# Mutating an antibody Fv against a gammaproteobacterial endonuclease

The starting design is an antibody Fv whose two variable domains, VH and VL, both touch the target, an endonuclease from Gammaproteobacteria (possibly just one domain of it). All structures and outcomes here come from computer prediction rather than measurement, and may not reflect real binding.

Target sequence: MNWSVYIIIASDHSLYTGITTDICRRWKQHSDGKGGARYFRGRKPTWLAYFEPGHDRSTASRREAEIKKWPKQKKQALLQSDSNQVSQLNGLLPTAT

Starting design: VH: EVQLQQSGAELVKPGASVKLSCTASGFTFTDYYIHWVKQRPEQGLEWIGRIYPGNGDTKYDPKFQGKATITADTSSNTAYLQLSSLTSEDTAVYYCARGAALGYWGQGTTLTVSS VL: DIVLTQSQKFMSTSVGDRVSVTCKASQNVYWFLAWYQQKPGQSPKALIYSASTRYSGVPDRFTGSGSGTDFTLTISNVQSEDLAEYFCQQSGPYPYTFGGGTKLEIK

Co-folded model of the target and the binder:
Amino acid sequence: MNWSVYIIIASDHSLYTGITTDICRRWKQHSDGKGGARYFRGRKPTWLAYFEPGHDRSTASRREAEIKKWPKQKKQALLQSDSNQVSQLNGLLPTAT
Amino acid sequence: EVQLQQSGAELVKPGASVKLSCTASGFTFTDYYIHWVKQRPEQGLEWIGRIYPGNGDTKYDPKFQGKATITADTSSNTAYLQLSSLTSEDTAVYYCARGAALGYWGQGTTLTVSS
Amino acid sequence: DIVLTQSQKFMSTSVGDRVSVTCKASQNVYWFLAWYQQKPGQSPKALIYSASTRYSGVPDRFTGSGSGTDFTLTISNVQSEDLAEYFCQQSGPYPYTFGGGTKLEIK
């Protein structure tokens, strides 16, 4: 139950969905360009916009795959929904513009 | 059901302070932003600031820094707005609202500052 | 601060009509734009968030559209109970800001 689903807003205004066991480490990897996703080779992570903790690896992977299939509008709405727990990370990570 | 119950109307004199309350029920108080919004007929709606009760993190509109203090008491599920050095410009209805997009609103508290 | 301009302060319409309320942001707010309805003597009621997503219980005749700086709330098949003031609000960069409002009158 230490897996989380997250969404990052990138510098080109696109949405990156991922999963991790350590959101602080994963953010640093993406922002530093060392060990981060290829997605951030041509664009910067701007802020962490979504955080959904309390998964195991299997449930996180299924949730990630589900979200990735959604149209952009539905992903955008998710960021402002009650399922978003990103406020737990205020002061720890860039969670707002 | 999500509810935000606000304290009753206040009539106060200039120079005093007041503390308005917003008591939450029907959701986990520590998981959601609580915002405060001021409404006056000529100036419309103004965002004062917000608190995340889970860690006490606050953000204010700079116009209200020094005027407004937002706090939360997690044992009573209550957010507070304290307004200091009251003037006639503080006469307004004050709302609390929950969520990143201010999806749920309290009923409002009317504050009248009268000399 | 991001200024939200609702250029029409008053609008008059009839039951059954289609009306559009506009909101222009002074800077890009992406999709972080909400719409509220406020009836006389009541607190604001949230209609739309994230530019186009309705809250549960909001009739589908209320439609939000736009992104970036230009946003529209469209009310189709206007009903007499839609007599209200409508506000836009941005929840992107702090401080959050509201539009000046548009009062809709029903003939």

Numbering is sequential along each chain. Residues marked VH or VL belong to the binder, and unmarked residues to the target.

VL lies against a target helix and the neighboring strands. VL Trp31 packs on Ile9, Leu15, Gln76 and Leu79, with VL Tyr30 beside it on His13. Gln80, in the helix, is surrounded by VL Phe32, VL Tyr49 and VH Ala101, and hydrogen bonds to VL Ser50 and VL Ser91.

VH covers the stretch that follows. VH Tyr32 packs on the loop residue Asp82, which forms a salt bridge with VH Arg98, while VH Tyr33, VH Tyr52 and VH Asp57 meet the region of Ser87, Gln88 and Asn90.

Each round mutates the baseline, meaning the best design so far, and is compared with it.

## Round 1: VL Pro93→Thr

The predicted effect of VL Pro93→Thr on binding is favorable. Both side chains only graze Thr97, the last residue of the target sequence, but the backbone of neighboring VL Gly92 gains a hydrogen bond to it. Removing proline's ring may let CDR-L3 adjust in this setting. The mutation joins the baseline.

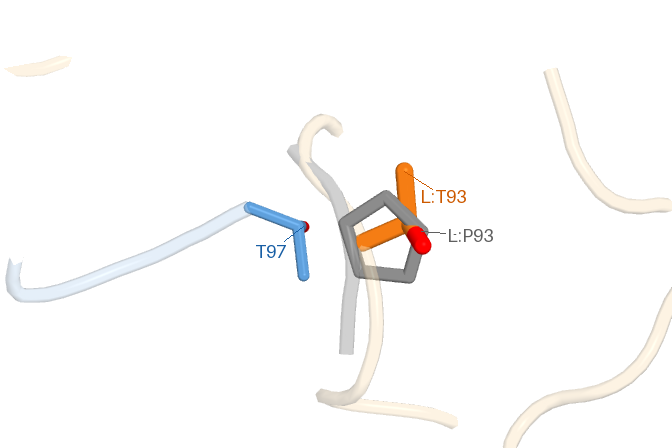
VL Pro93→Thr beside target Thr97, with the old side chain in gray, the new one in orange and target residues in blue. In every panel, a dashed line is a polar contact in that particular model; the text counts only contacts that most of the models share.

## Round 2: VH Tyr32→Trp

Predicted binding under VH Tyr32→Trp is severely impaired. The tyrosine in CDR-H1 packs on Asp82, whereas the tryptophan variant yields no reliable complex. The larger double ring may not fit beside this loop, though without a structure that remains a guess. The tyrosine stays.

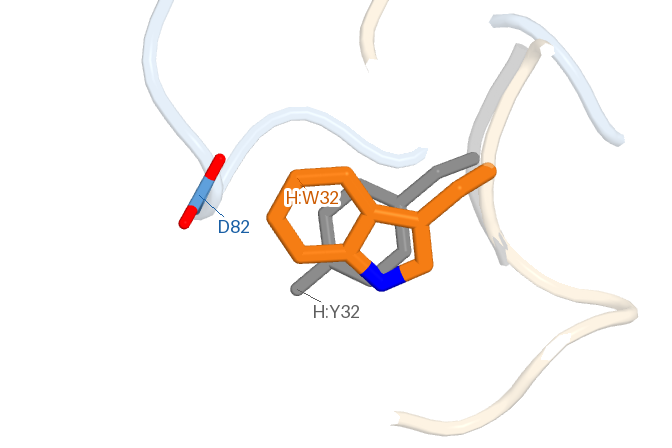
VH Tyr32→Trp near target Asp82, with the variant overlaid on the earlier pose.

## Round 3: VL Phe32→Ser

Computationally, the binder carrying VL Phe32→Ser binds far less favorably than the baseline. In the baseline this CDR-L1 ring rests on Ile9, Trp47 and Gln80, spanning strands and helix. With serine, the binder cannot be placed convincingly, probably because a small hydroxyl side chain leaves that largely nonpolar surface uncovered. The mutation is dropped.

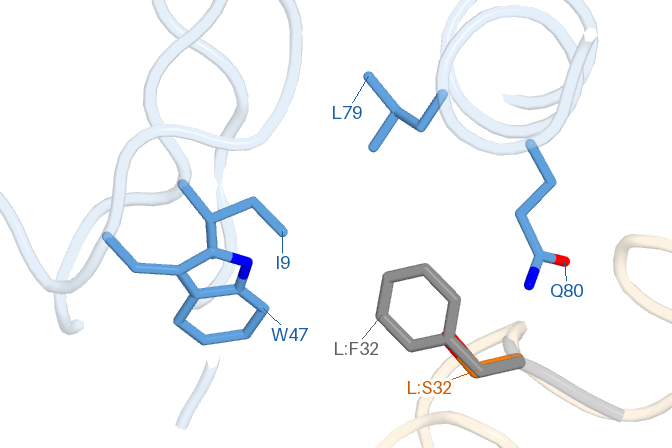
VL Phe32→Ser overlaid on the earlier pose, with target Ile9, Trp47, Leu79 and Gln80.

## Round 4: VH Tyr32→His

Here is what VH Tyr32→His does to this binder: it raises predicted affinity. Histidine keeps the packing on Asp82, and the adjacent VH Tyr33 gains a hydrogen bond to Ser87. Taken with tryptophan, this suggests that a compact, polar ring suits the space beside the acidic loop residue. The histidine is carried forward.

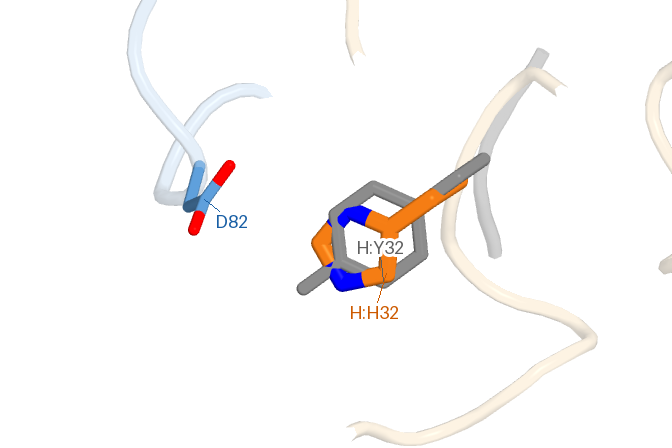
VH Tyr32→His next to target Asp82.

## Round 5: VH Tyr52→Glu

Applied to this binder, VH Tyr52→Glu is predicted to be highly detrimental. The CDR-H2 tyrosine lies against the helical residues Ser87 and Gln88, and no dependable pose emerges once it is replaced. A plausible reading is that these uncharged polar residues pack better against a broad ring than against a flexible carboxylate. The baseline is unchanged.

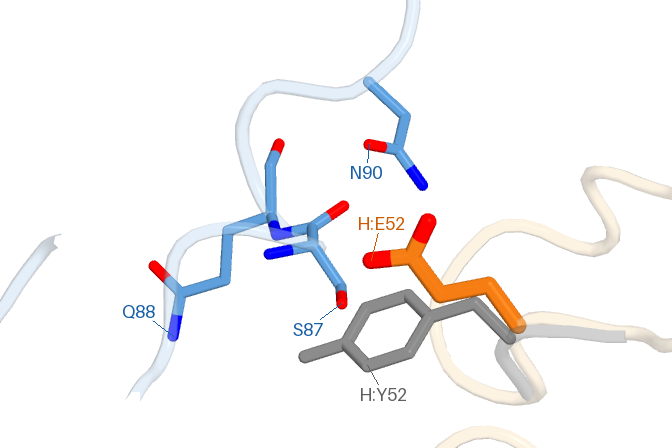
VH Tyr52→Glu overlaid on the earlier pose, with target Ser87, Gln88 and Asn90.

## Round 6: VH Ala101→Gly

Relative to the baseline, VH Ala101→Gly seems to strongly disfavor formation of the modelled complex. The alanine only brushes Gln80, yet the glycine variant has no trustworthy pose. So light a contact hardly explains the result, and glycine may instead make CDR-H3 too flexible. Alanine is retained.

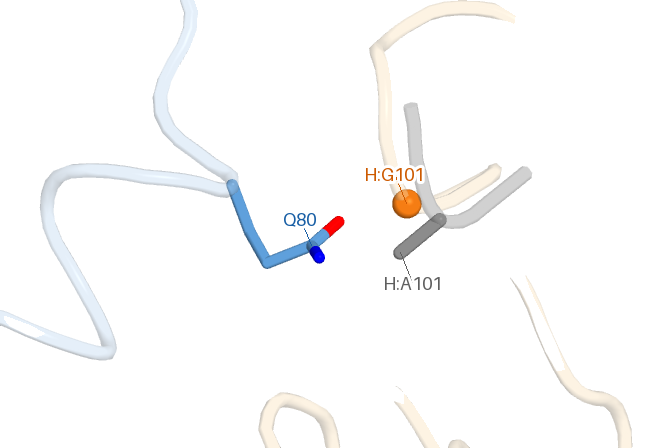
VH Ala101→Gly near target Gln80.

## Round 7: VH Ala100→Lys

The computed effect of VH Ala100→Lys on binding is favorable. Alanine packs on Gln80, while the much longer lysine reaches from CDR-H3 to hydrogen bond with the backbone of Thr97. VL Ser91 and VL Tyr96 also form hydrogen bonds to Thr97, and VL Tyr94 packs on it.

In exchange, VL Gly92 loses its bond, and VL Tyr30 and VL Phe32 leave Trp47. The gain probably comes from securing the target's tail, whose backbone oxygens suit a charged amino group. The lysine enters the baseline.

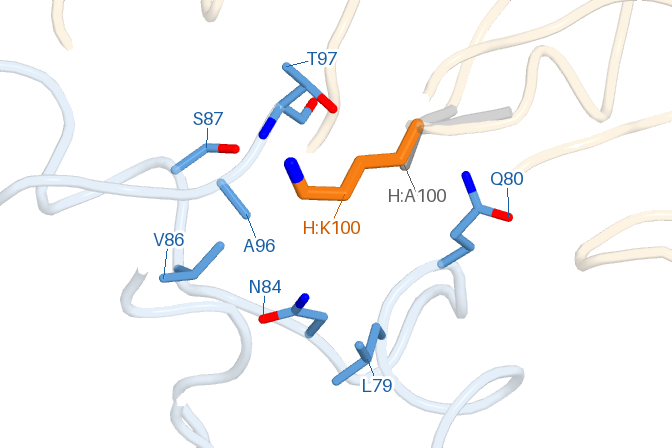
VH Ala100→Lys among target Leu79, Gln80, Asn84, Val86, Ser87, Ala96 and Thr97.

## Round 8: VL Trp31→Ser

Binding under VL Trp31→Ser is expected to be badly impaired. Serine packs on and hydrogen bonds to Gln76 but does not reach Ile9, Leu15 or Leu79. VL Phe32 picks up Leu79, VL Ser50 trades its side-chain bond to Gln80 for the backbone of Ala77, and VL Tyr96 releases Thr97. A small polar residue may suit this greasy patch poorly, although the changes elsewhere could matter as much. The mutation is discarded.

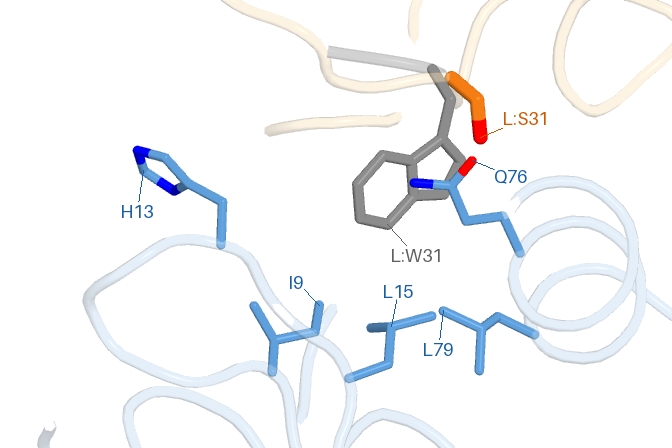
VL Trp31→Ser with target Ile9, His13, Leu15, Gln76 and Leu79.

## Round 9: VH Tyr104→His

Computationally, the binder carrying VH Tyr104→His binds comparably to the baseline. This tyrosine at the end of CDR-H3 just skims Asp82, and histidine makes no lasting contact. The position appears peripheral, and with nothing gained the tyrosine stays.

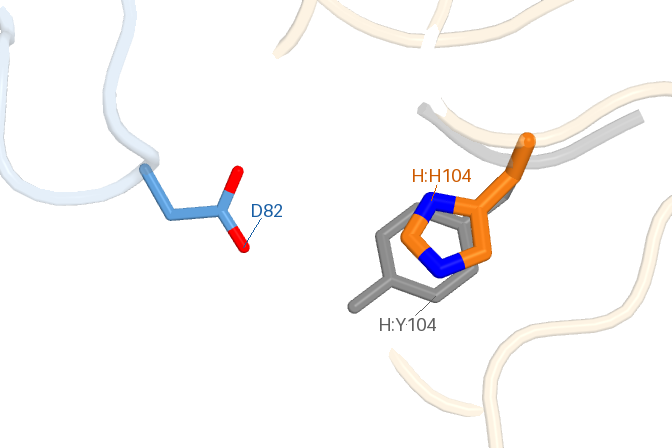
VH Tyr104→His near target Asp82.

## Round 10: VL Trp31→Pro

VL Trp31→Pro sharply lowers this binder's predicted affinity. Proline packs only on Gln76. VL Tyr30 also comes off His13, and the bonds from VL Ser50 to Gln80 and from VL Tyr96 to Thr97 disappear, as they do with serine. The disturbance thus spreads beyond the mutated site, perhaps helped by proline's constraint on the CDR-L1 backbone. Tryptophan remains.

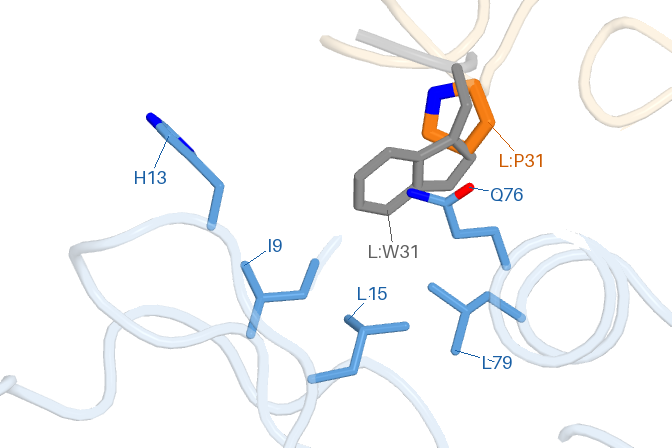
VL Trp31→Pro with target Ile9, His13, Leu15, Gln76 and Leu79.

## Round 11: VL Tyr30→Ile/Tyr49→Ser

Together, VL Tyr30→Ile/Tyr49→Ser are predicted to be detrimental to binding. Isoleucine still packs on His13. At the framework position, however, serine gives up the ring's contact with Ala77 and Gln80, and neighboring VL Ser50 loses its hydrogen bonds to Gln80. That points toward lost support along the helix, but the paired mutations cannot be judged separately. Neither is kept.

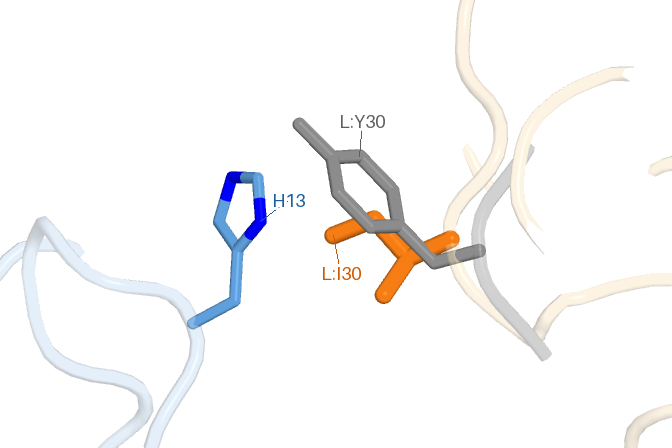
VL Tyr30→Ile beside target His13.

## Round 12: VH Arg50→Ser

Relative to the baseline, VH Arg50→Ser is predicted to disfavor complex formation heavily. Arginine makes only glancing contact with Asn90, serine has no stable contact, and VL Tyr96 loses its bond to Thr97. These changes seem small for such a drop. The arginine may help organize the surface where VH meets VL, and it is retained.

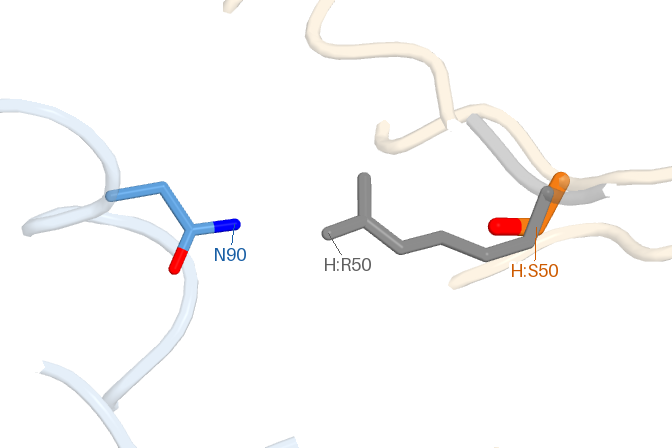
VH Arg50→Ser near target Asn90.

## Round 13: VL Tyr30→Ser

The modelled effect of VL Tyr30→Ser on binding is strongly detrimental. Packing on His13 disappears, leaving serine just within reach of Trp47, and the whole pose shifts. Across the interface, VH His32 and VH Tyr33 form hydrogen bonds to Asp82, while VH Tyr33 loses contacts with Ser87 and Asn90 and VH Tyr52 leaves Ser87. Since isoleucine keeps the His13 contact, bulk here may help position the Fv. The mutation is set aside.

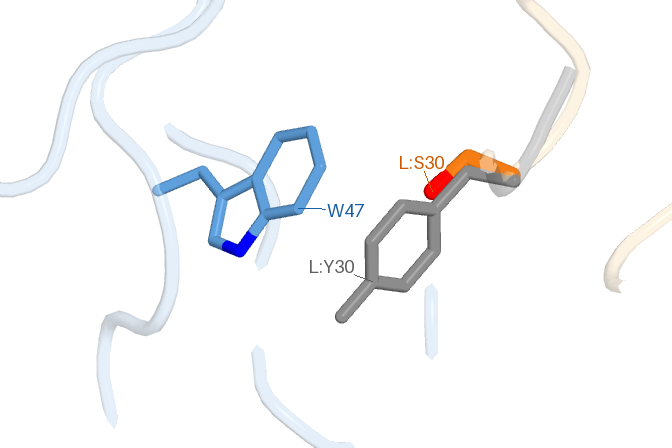
VL Tyr30→Ser near target Trp47, with the old binder overlaid on the new pose.

## Round 14: VH Tyr33→Thr/VL Trp31→Leu

Predicted binding under VH Tyr33→Thr/VL Trp31→Leu is severely impaired, and no credible pose is found. The pair removes the tyrosine that hydrogen bonds to Ser87 and Asn90 along with the tryptophan covering the patch around Leu15. Shrinking side chains on both domains at once may be too much, but the loss cannot be assigned to either. The baseline stands.

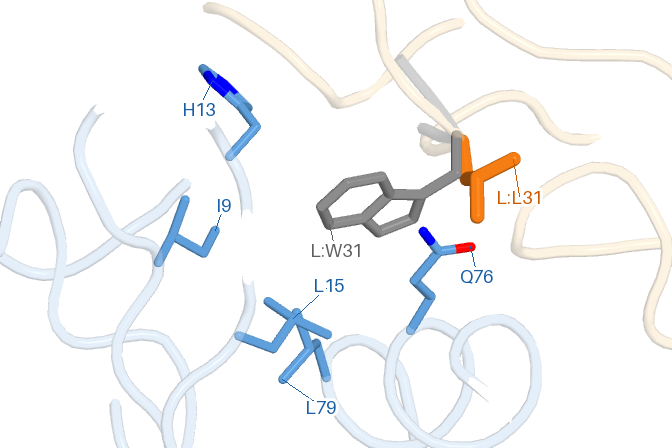
VL Trp31→Leu overlaid on the earlier pose, with target Ile9, His13, Leu15, Gln76 and Leu79.

## Round 15: VH Tyr52→Thr/VL Tyr96→Val

Computationally, the binder carrying VH Tyr52→Thr/VL Tyr96→Val binds much less favorably than the baseline. Threonine keeps Ser87 and hydrogen bonds to Asn90 but loses Gln88. Valine has no hydroxyl to offer the backbone of Thr97. VH Lys100 gains a bond to the backbone of Ala96, while those from VH Tyr33 to Ser87 and VH Asp57 to Asn90 break. Either missing ring could be responsible, and both tyrosines stay.

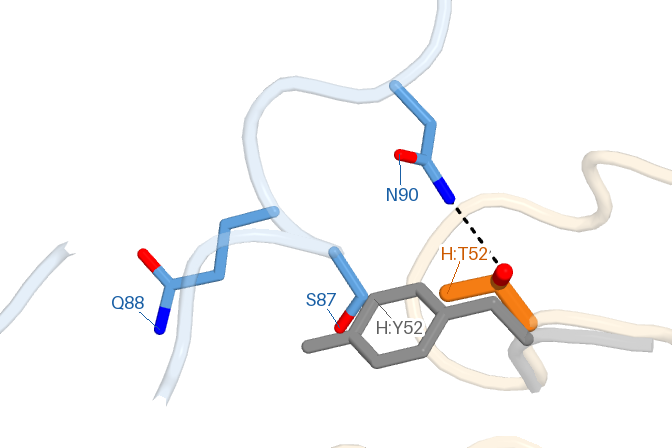
VH Tyr52→Thr with target Ser87, Gln88 and Asn90.

## Round 16: VH Arg98→Lys/VL Thr53→Glu

VH Arg98→Lys/VL Thr53→Glu leaves predicted affinity about unchanged. Lysine keeps the positive charge and the salt bridge to Asp82. Glutamate in CDR-L2 still packs on Ala77 but lacks threonine's hydrogen bond to Gln73. Elsewhere VH Lys100 gains packing on Gln80 and VL Tyr30 a bond to His13, while VL Tyr96 lets go of Thr97. Gains and losses appear to balance, and the pair is not adopted.

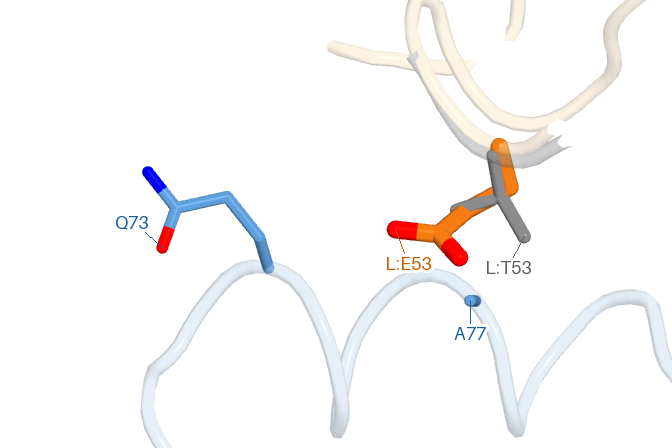
VL Thr53→Glu with target Gln73 and Ala77.

## Round 17: VL Val29→Ile/Thr93→Pro

Applied to this binder, VL Val29→Ile/Thr93→Pro is predicted to be beneficial. Neither valine nor isoleucine makes steady contact with the target, and the restored proline only grazes Ala96 and Thr97. The visible changes lie in VH: VH His32 hydrogen bonds to Asp82, and VH Tyr33 leaves Ser87 and Asn90 for Asp82 and the backbone of Asn84.

A similar move accompanies the loss in round 13, so these contacts alone do not explain the gain. The pair may subtly reshape the VL loops, and neither mutation can take sole credit. Both enter the baseline, undoing round 1.

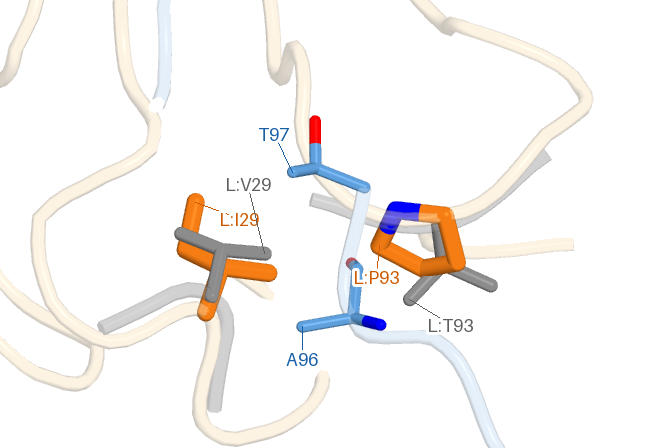
VL Val29→Ile/Thr93→Pro with target Ala96 and Thr97, the old binder overlaid on the new pose.

## Round 18: VL Trp31→Ile

Relative to the baseline, VL Trp31→Ile seems to leave predicted complex formation largely unaffected. Like serine and proline, isoleucine retains only Gln76, so losing the nonpolar patch is not always costly. Here VL Asn28 gains packing on Trp47 and VL Tyr30 a hydrogen bond to Gln76, while VH Tyr52 leaves Gln85 and VH Lys59 leaves Asn90. The tolerance could reflect isoleucine's branched, hydrophobic side chain or the altered baseline. Tryptophan is kept.

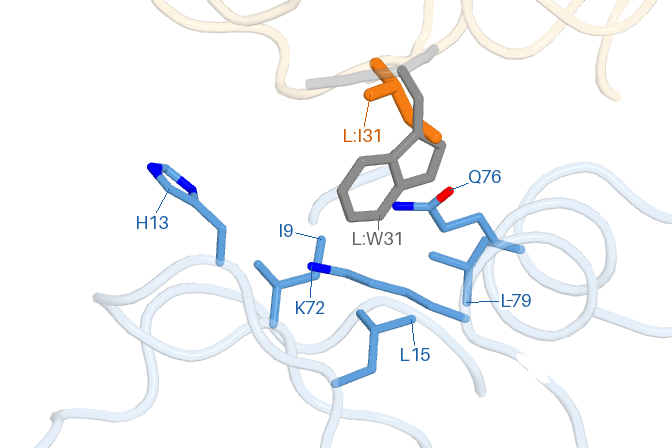
VL Trp31→Ile with target Ile9, His13, Leu15, Lys72, Gln76 and Leu79.

## The resulting design

The best design overall comes from round 17 and differs from the start by VH Tyr32→His/Ala100→Lys and VL Val29→Ile. It is predicted to bind far better than the starting Fv, with a confidently modelled interface.

Final design: VH: EVQLQQSGAELVKPGASVKLSCTASGFTFTDHYIHWVKQRPEQGLEWIGRIYPGNGDTKYDPKFQGKATITADTSSNTAYLQLSSLTSEDTAVYYCARGKALGYWGQGTTLTVSS VL: DIVLTQSQKFMSTSVGDRVSVTCKASQNIYWFLAWYQQKPGQSPKALIYSASTRYSGVPDRFTGSGSGTDFTLTISNVQSEDLAEYFCQQSGPYPYTFGGGTKLEIK

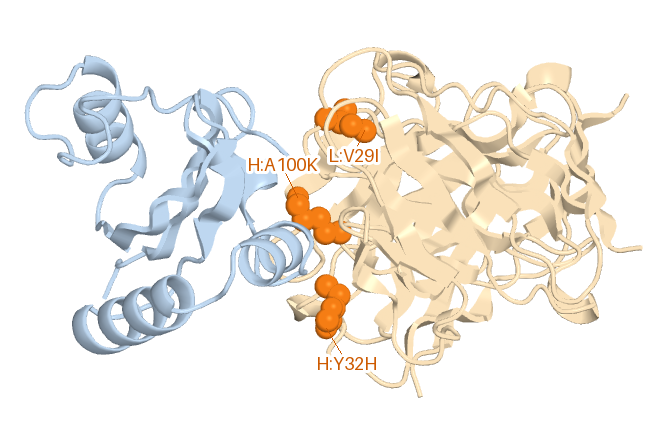
The whole final complex, with the target in pale blue, the binder in pale orange and side chains that differ from the start as orange spheres.

## What this target wants from a binder

On the strands and adjoining helix, the predictions favor large side chains in CDR-L1. In the final design VL Tyr30 covers Ile9, His13 and Trp47, VL Trp31 reaches Leu15 and Leu79, and VL Phe32 spans from Ile9 to Gln80 and the tail. Isoleucine can stand in for the tryptophan in this design. Gln80 is held by packing from VL Tyr49 and VH Ala101 and by hydrogen bonding from VL Ser91.

Around Asp82 and the tail, the predictions favor a compact polar ring, VH His32, and a long, positively charged side chain, VH Lys100. Farther along, VH Tyr33 and VH Tyr52 offer both rings and hydroxyls to the polar stretch from Asp82 to Gln88, and VH Arg50 hydrogen bonds to Ser87.

The predictions argue against serine in place of any of the CDR-L1 rings, proline at VL position 31, tryptophan at VH position 32 and glutamate at VH position 52. They also favor keeping VH Arg50 and VH Ala101, whose replacement is costly even when their contacts look slight.